# Nanobody replacements against a Bacteroidota HMA domain-containing protein

The target was an HMA domain-containing protein from Bacteroidota.

Target sequence: MELLLFRTDIKSKKKVKSLKPTFNNHSEIIKWSIDLEDIDNVLRIEATKKLSEEDVIKLVQLKGFYIKILPD

Starting nanobody, numbered sequentially: QVKLQESGGGLVQPGGSLRLSCASSVPISTFYFMGWYRQAPGKQRELVAGIFSSGYTGYADSVKGRFTISRDDAKNTVFLQMNSLTTEDTAVYYCNAGLRTSRGSEDYWGQGTQVTVSS

Predicted structure:
Amino acid sequence: MELLLFRTDIKSKKKVKSLKPTFNNHSEIIKWSIDLEDIDNVLRIEATKKLSEEDVIKLVQLKGFYIKILPD
Amino acid sequence: QVKLQESGGGLVQPGGSLRLSCASSVPISTFYFMGWYRQAPGKQRELVAGIFSSGYTGYADSVKGRFTISRDDAKNTVFLQMNSLTTEDTAVYYCNAGLRTSRGSEDYWGQGTQVTVSS
Repeated sequence: MELLLFRTDIKSKKKVKSLKPTFNNHSEIIKWSIDLEDIDNVLRIEATKKLSEEDVIKLVQLKGFYIKILPD
Repeated sequence: QVKLQESGGGLVQPGGSLRLSCASSVPISTFYFMGWYRQAPGKQRELVAGIFSSGYTGYADSVKGRFTISRDDAKNTVFLQMNSLTTEDTAVYYCNAGLRTSRGSEDYWGQGTQVTVSS
């Protein structure tokens, strides 16, 4: 199990809803959440080792959102 | 050394179709991701279609149902079939490939091919 963290521009429940089909139907994503109250709108993904940070970046960019790996 | 070469761009009338090709100098099985970005004048480059090494394909909402990405591993080529084109699709289209590295990824880009949709 891997924990993946990203900063995003996903600032509303409507935008979160648009990602649900992509994330909920992905066999390598175990759990995901977006912190709408956080200034960085952090996307948290619990995933198998088969899913990389780069995979998530492309999936989110296809929906037109900003995303970057969250620095430590 | 990875090189990507796009082809198939050109001028087409609204409602028409084009097929873009992206040939790779290395086996495309080496990439975790191949996709097509586009950039219209004065706009940011946007990802419009992608194919992952898992076989998953994804599309931007603006092209979903009209564009189809596919790959031919024997030819080391990725294709973008573009149907029902509108003037909003006018842009330079760039092929992109992602290679996983021990420290993240490395992206490779083609030179771009112009697609112009006009009546």

All structures and effects on binding here were model predictions, not measurements.

## Gly58→Phe

Gly58, in the binder's CDR2, lay just within reach of the target's Leu62. With phenylalanine there, the candidate was far less likely to bind, by the model, than the starting design. No reliable pose emerged, perhaps because this spot left little room for a side chain.

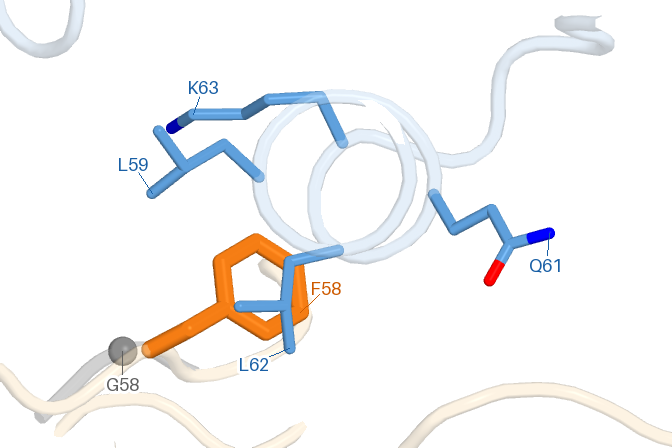
Gly58→Phe laid onto the earlier pose near target Leu59, Gln61, Leu62 and Lys63, with old side chains gray, new ones orange and target residues blue. In every panel, a dashed line is a polar contact in that particular model; the description keeps to bonds found in a majority of the models.

## Asp107→Ile

The binder's Asp107, in CDR3, formed a salt bridge with the target's Lys58. Computed binding went down with isoleucine, and the complex could not be placed with confidence. A hydrocarbon side chain probably left the lysine's charge poorly compensated.

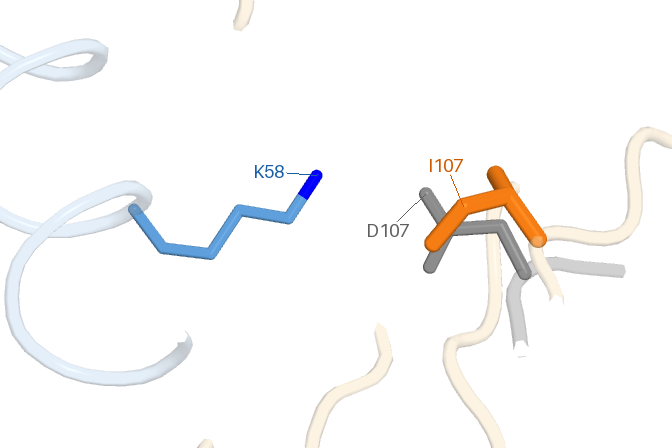
Asp107→Ile beside target Lys58.

## Phe52→Trp

Phe52 in CDR2 rested against the target's helical residues Asp55, Lys58 and Leu59. Tryptophan made the modelled interaction stronger, and this candidate became the running best. Trp52 stayed against Lys58 and Leu59, reached Leu62 and hydrogen-bonded to Asp55. The indole likely suited this mixed surface, offering a broad face to the aliphatic groups and an NH to the carboxylate.

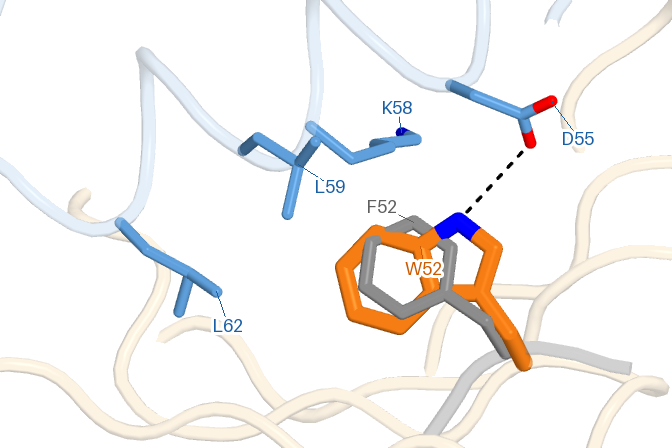
Phe52→Trp with target Asp55, Lys58, Leu59 and Leu62.

## Ser105→Tyr

Ser105 in CDR3 sat against the target's Glu54. Tyrosine left computed binding about level, so the running best stood. Tyr105 kept the Glu54 contact and also leaned on and hydrogen-bonded to the target's loop residue Ser52, additions that apparently brought no net benefit.

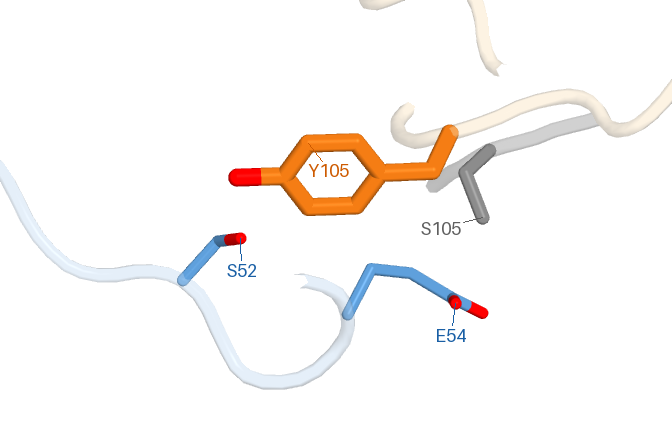
Ser105→Tyr with target Ser52 and Glu54.

## Ser105→Arg

The same serine beside the target's Glu54 was next changed to arginine. This replacement was predicted to be harmful and was dropped. Arg105 only grazed target Ser52 and Glu54, forming no salt bridge. Since tyrosine had fitted, the loss of close contact seemed a likelier cause than bulk.

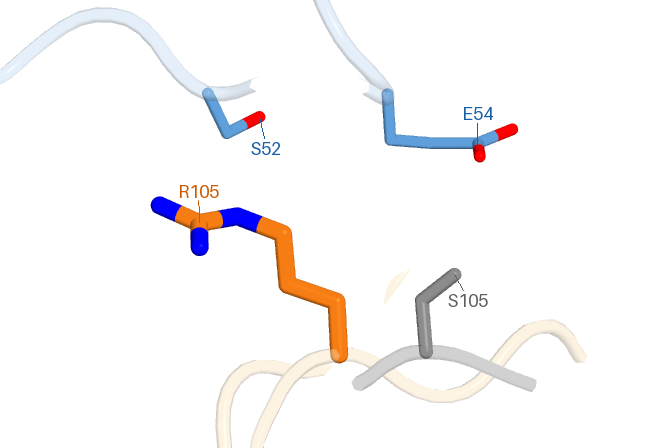
Ser105→Arg with target Ser52 and Glu54.

## Gly58→Val

Valine took the place of the binder's Gly58, which skimmed the target's Leu62. The modelled interaction became much weaker than in the running best, with no trustworthy pose. Even a modest branched side chain may have crowded the site or strained a backbone suited to glycine.

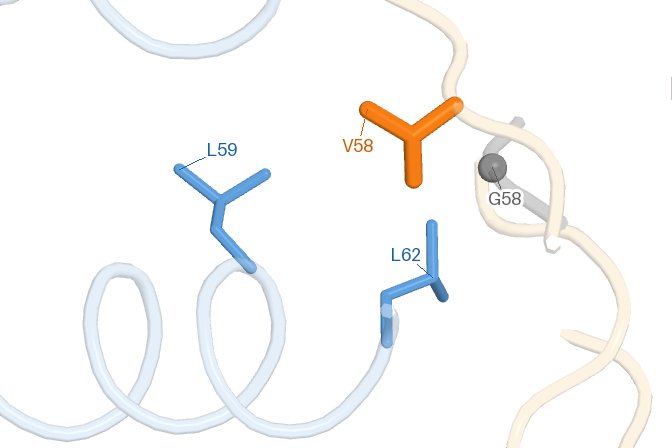
Gly58→Val near target Leu59 and Leu62.

## Phe33→Leu

Phe33 in CDR1 lay against the target's Lys58. Leucine sent computed binding sharply down, and the model found no convincing arrangement. Hydrophobicity alone seemed insufficient: a flat aromatic ring can support a lysine's chain and attract its charge in a way leucine cannot.

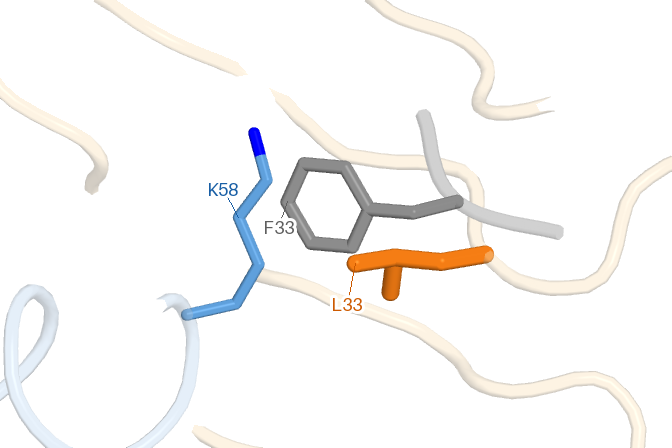
Phe33→Leu beside target Lys58.

## Arg100→Ser

In the running best, Arg100 of CDR3 made a salt bridge with the target's Asp55 and a hydrogen bond to its Ser52. The serine candidate was much less likely to bind, by the model. Its pose was uncertain, and serine presumably lacked the reach and charge to maintain those links.

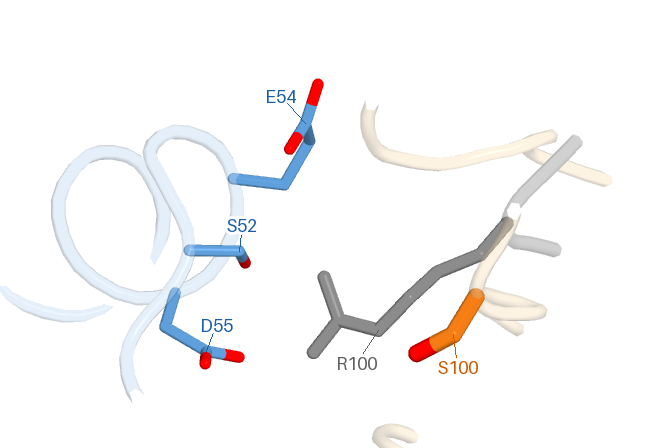
Arg100→Ser with target Ser52, Glu54 and Asp55.

## Gly58→Arg

The binder's Gly58, at the fringe of the target's Leu62, was exchanged for arginine. Computed binding fell, and glycine stayed. Arg58 brushed target Thr22, Leu59 and Leu62, while the binder's Tyr56 lost its contact with Leu59. Flexibility may have let arginine escape a tight spot more easily than phenylalanine or valine, though still at a cost.

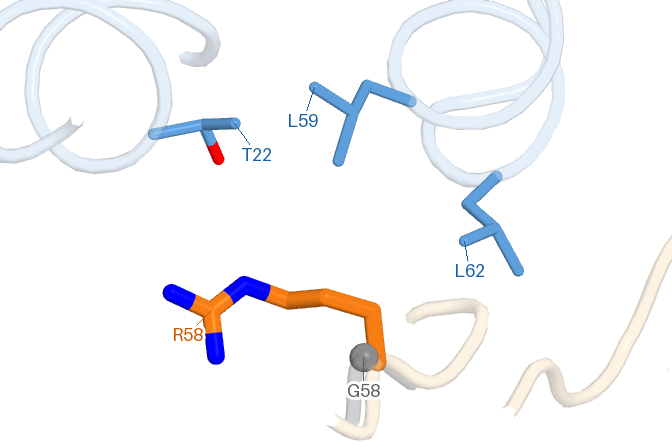
Gly58→Arg with target Thr22, Leu59 and Leu62.

## Gly50→Met

Gly50, also in CDR2, had only marginal contact with the target's Leu62. Methionine was predicted to be very harmful and yielded no dependable pose. The absence of a side chain here may have been what let the target's helix approach.

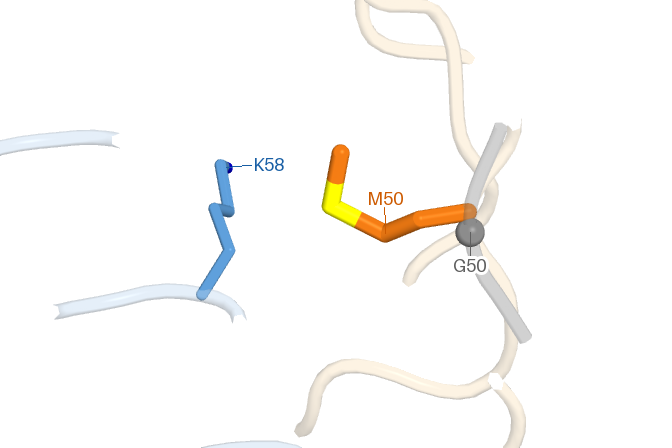
Gly50→Met near target Lys58.

## Tyr59→Phe

The binder's Tyr59 in CDR2 lightly touched the target's Leu62. Removing its hydroxyl was predicted to be harmless but no help, and tyrosine was retained. Phe59 made the same faint contact, suggesting that the hydroxyl contributed little.

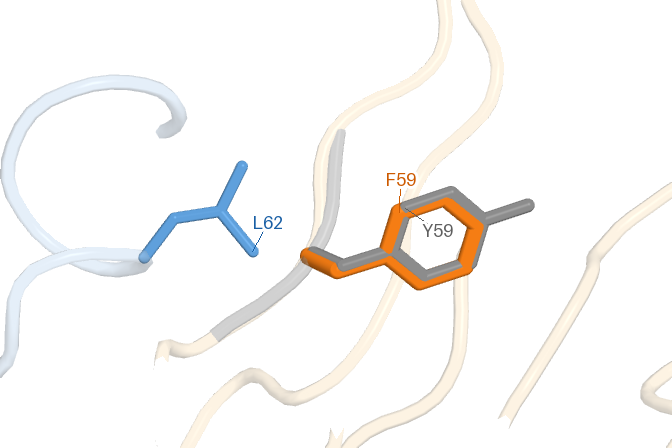
Tyr59→Phe beside target Leu62.

## Tyr56→Arg

Tyr56 in CDR2 leaned on the target's Leu59. With arginine, the nanobody was more likely to bind, by the model, and this candidate took over as the running best, carrying Trp52 and Arg56. The arginine made only glancing contacts with target Thr22, His26 and Leu59, which did not explain the gain.

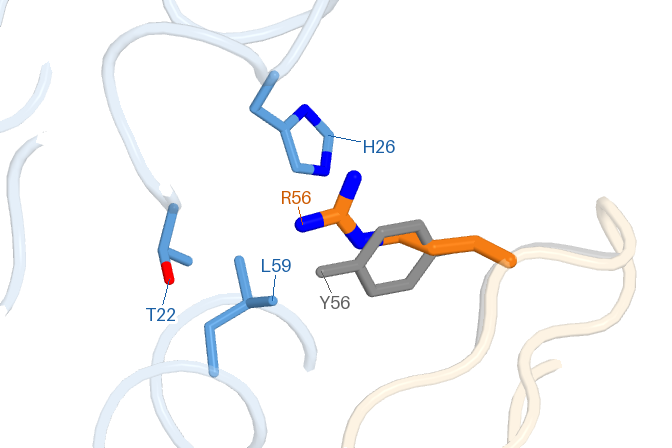
Tyr56→Arg with target Thr22, His26 and Leu59.

## Ser105→Ala

The binder's Ser105, still against the target's Glu54, was trimmed to alanine. The modelled interaction was essentially unchanged, so the running best kept serine. Ala105 held the same contact, implying that the hydroxyl was dispensable.

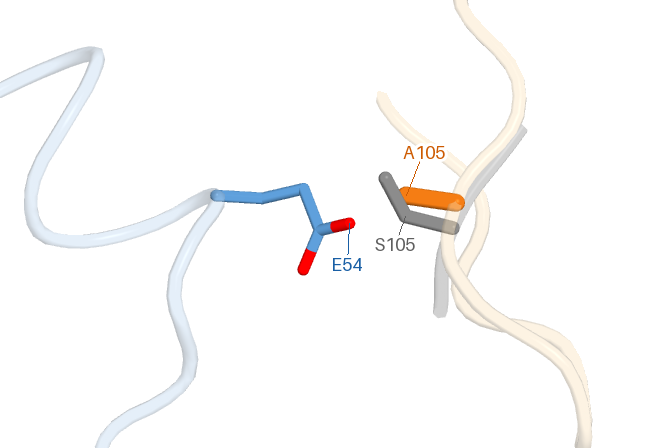
Ser105→Ala beside target Glu54.

## Asp107→Arg

This replacement reversed the charge of the binder's Asp107, the salt-bridge partner of target Lys58. Computed binding dropped steeply, and no credible pose remained. Isoleucine had only removed the attraction, whereas arginine probably added repulsion, consistent with its larger penalty.

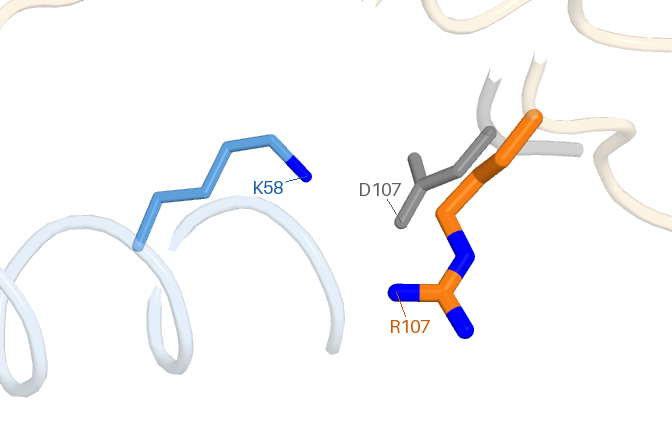
Asp107→Arg beside target Lys58.

## Phe33→Ser

Serine replaced the binder's Phe33, whose ring met the target's Lys58. The modelled interaction weakened greatly, and the model could not settle on a complex. As with leucine, the missing aromatic face was the likely cause.

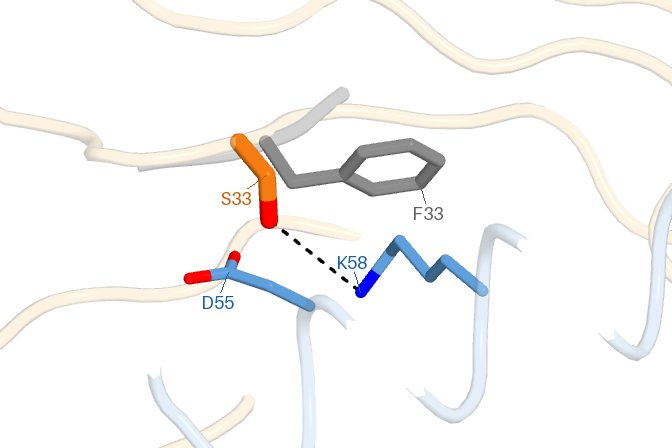
Phe33→Ser with target Asp55 and Lys58.

## Phe33→Leu with Arg56 present

Leucine was again substituted for Phe33, next to the target's Lys58, now in the running best containing Arg56. By the model, this candidate was far less likely to bind, and it lacked a reliable pose. Arg56 apparently could not compensate for the ring.

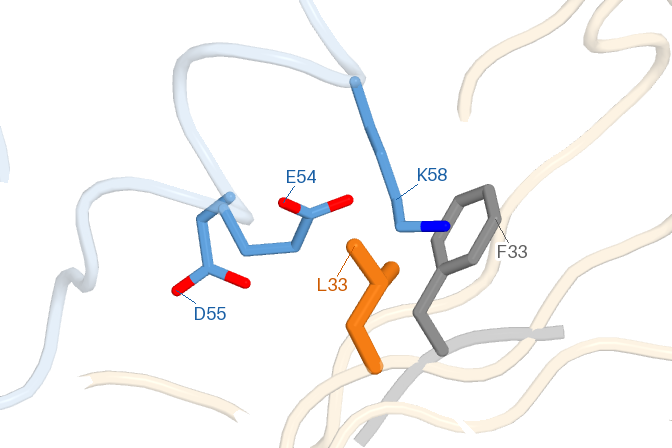
Phe33→Leu with target Glu54, Asp55 and Lys58.

## Tyr32→Phe, Phe33→Leu and Arg56→Tyr

Three binder residues changed together. In CDR1, Tyr32 had rested on target Glu54 and Phe33 on Lys58, while Arg56 had skimmed Thr22, His26 and Leu59. The combination was predicted to be highly harmful, leaving the pose unresolved. Phe33→Leu had done comparable damage alone and could have accounted for this, so the effect of Tyr32→Phe remained unknown.

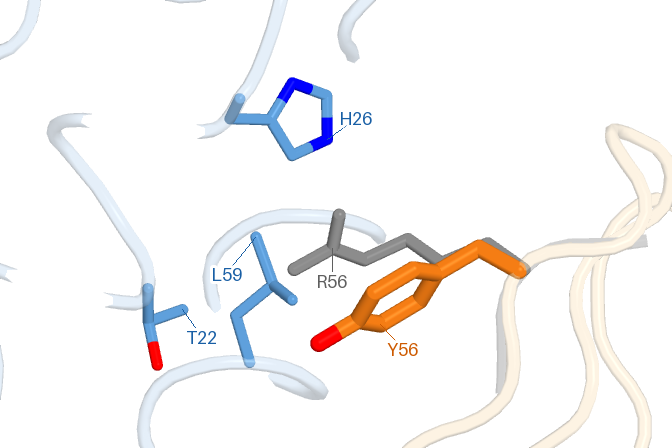
Arg56→Tyr laid onto the earlier pose near target Thr22, His26 and Leu59.

## Thr101→Ile, Ser105→Ala and Glu106→Ile

These replacements all fell in CDR3, where Ser105 adjoined the target's Glu54 and neither Thr101 nor Glu106 touched the target consistently. Computed binding went up, making this candidate the running best. Ala105 stayed against Glu54 and gained a backbone hydrogen bond to it, while neither isoleucine made lasting contact. Alanine alone had changed little, so the isoleucines may have helped by reshaping the loop, but no single replacement could be credited.

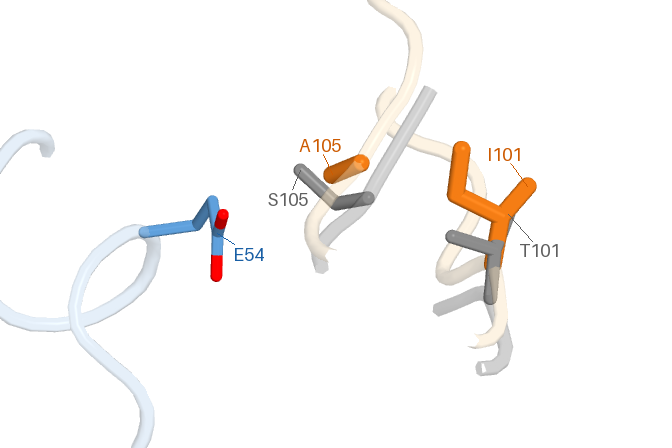
Ser105→Ala and Thr101→Ile, shown with target Glu54.

## The resulting design

The best design overall carried Phe52→Trp, Tyr56→Arg, Thr101→Ile, Ser105→Ala and Glu106→Ile. By the model, it was far more likely to bind than the starting nanobody, although confidence in its interface was only moderate.

Resulting sequence: QVKLQESGGGLVQPGGSLRLSCASSVPISTFYFMGWYRQAPGKQRELVAGIWSSGRTGYADSVKGRFTISRDDAKNTVFLQMNSLTTEDTAVYYCNAGLRISRGAIDYWGQGTQVTVSS

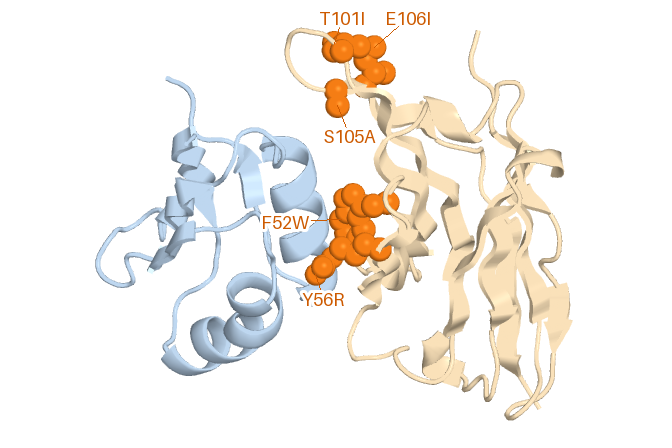
The whole final complex, with the target pale blue, the binder pale orange and side chains differing from the start as orange spheres.

## What the predictions favored

The modelled interface centred on the target's helical stretch from Glu54 to Lys63, especially Lys58. Around that lysine, the predictions favored an aromatic ring at binder position 33 and a negative charge at 107, accompanied by hydrogen bonds from Tyr37 and Asn96. Target Asp55 was best served by the long, positive Arg100 and by Trp52, which combined a hydrogen-bond donor with a broad surface for Lys58, Leu59 and Leu62.

The binder's framework also took part. Leu47 lay against target Lys58, Gln61 and Leu62, Tyr37 hydrogen-bonded to Gln61, and Asp61 paired with Lys63, although the binder's Lys64 put a like charge nearby. None of these positions was varied.

Elsewhere on the binder, arginine was preferred to tyrosine at 56, and either tyrosine or phenylalanine served at 59. Position 105 accepted serine, alanine or tyrosine, with isoleucines at 101 and 106 favored as a set with alanine. The predictions argued against adding side chains at Gly50 or Gly58, losing the ring at 33, removing the charge at 100 or 107, and placing arginine at 105 or 107.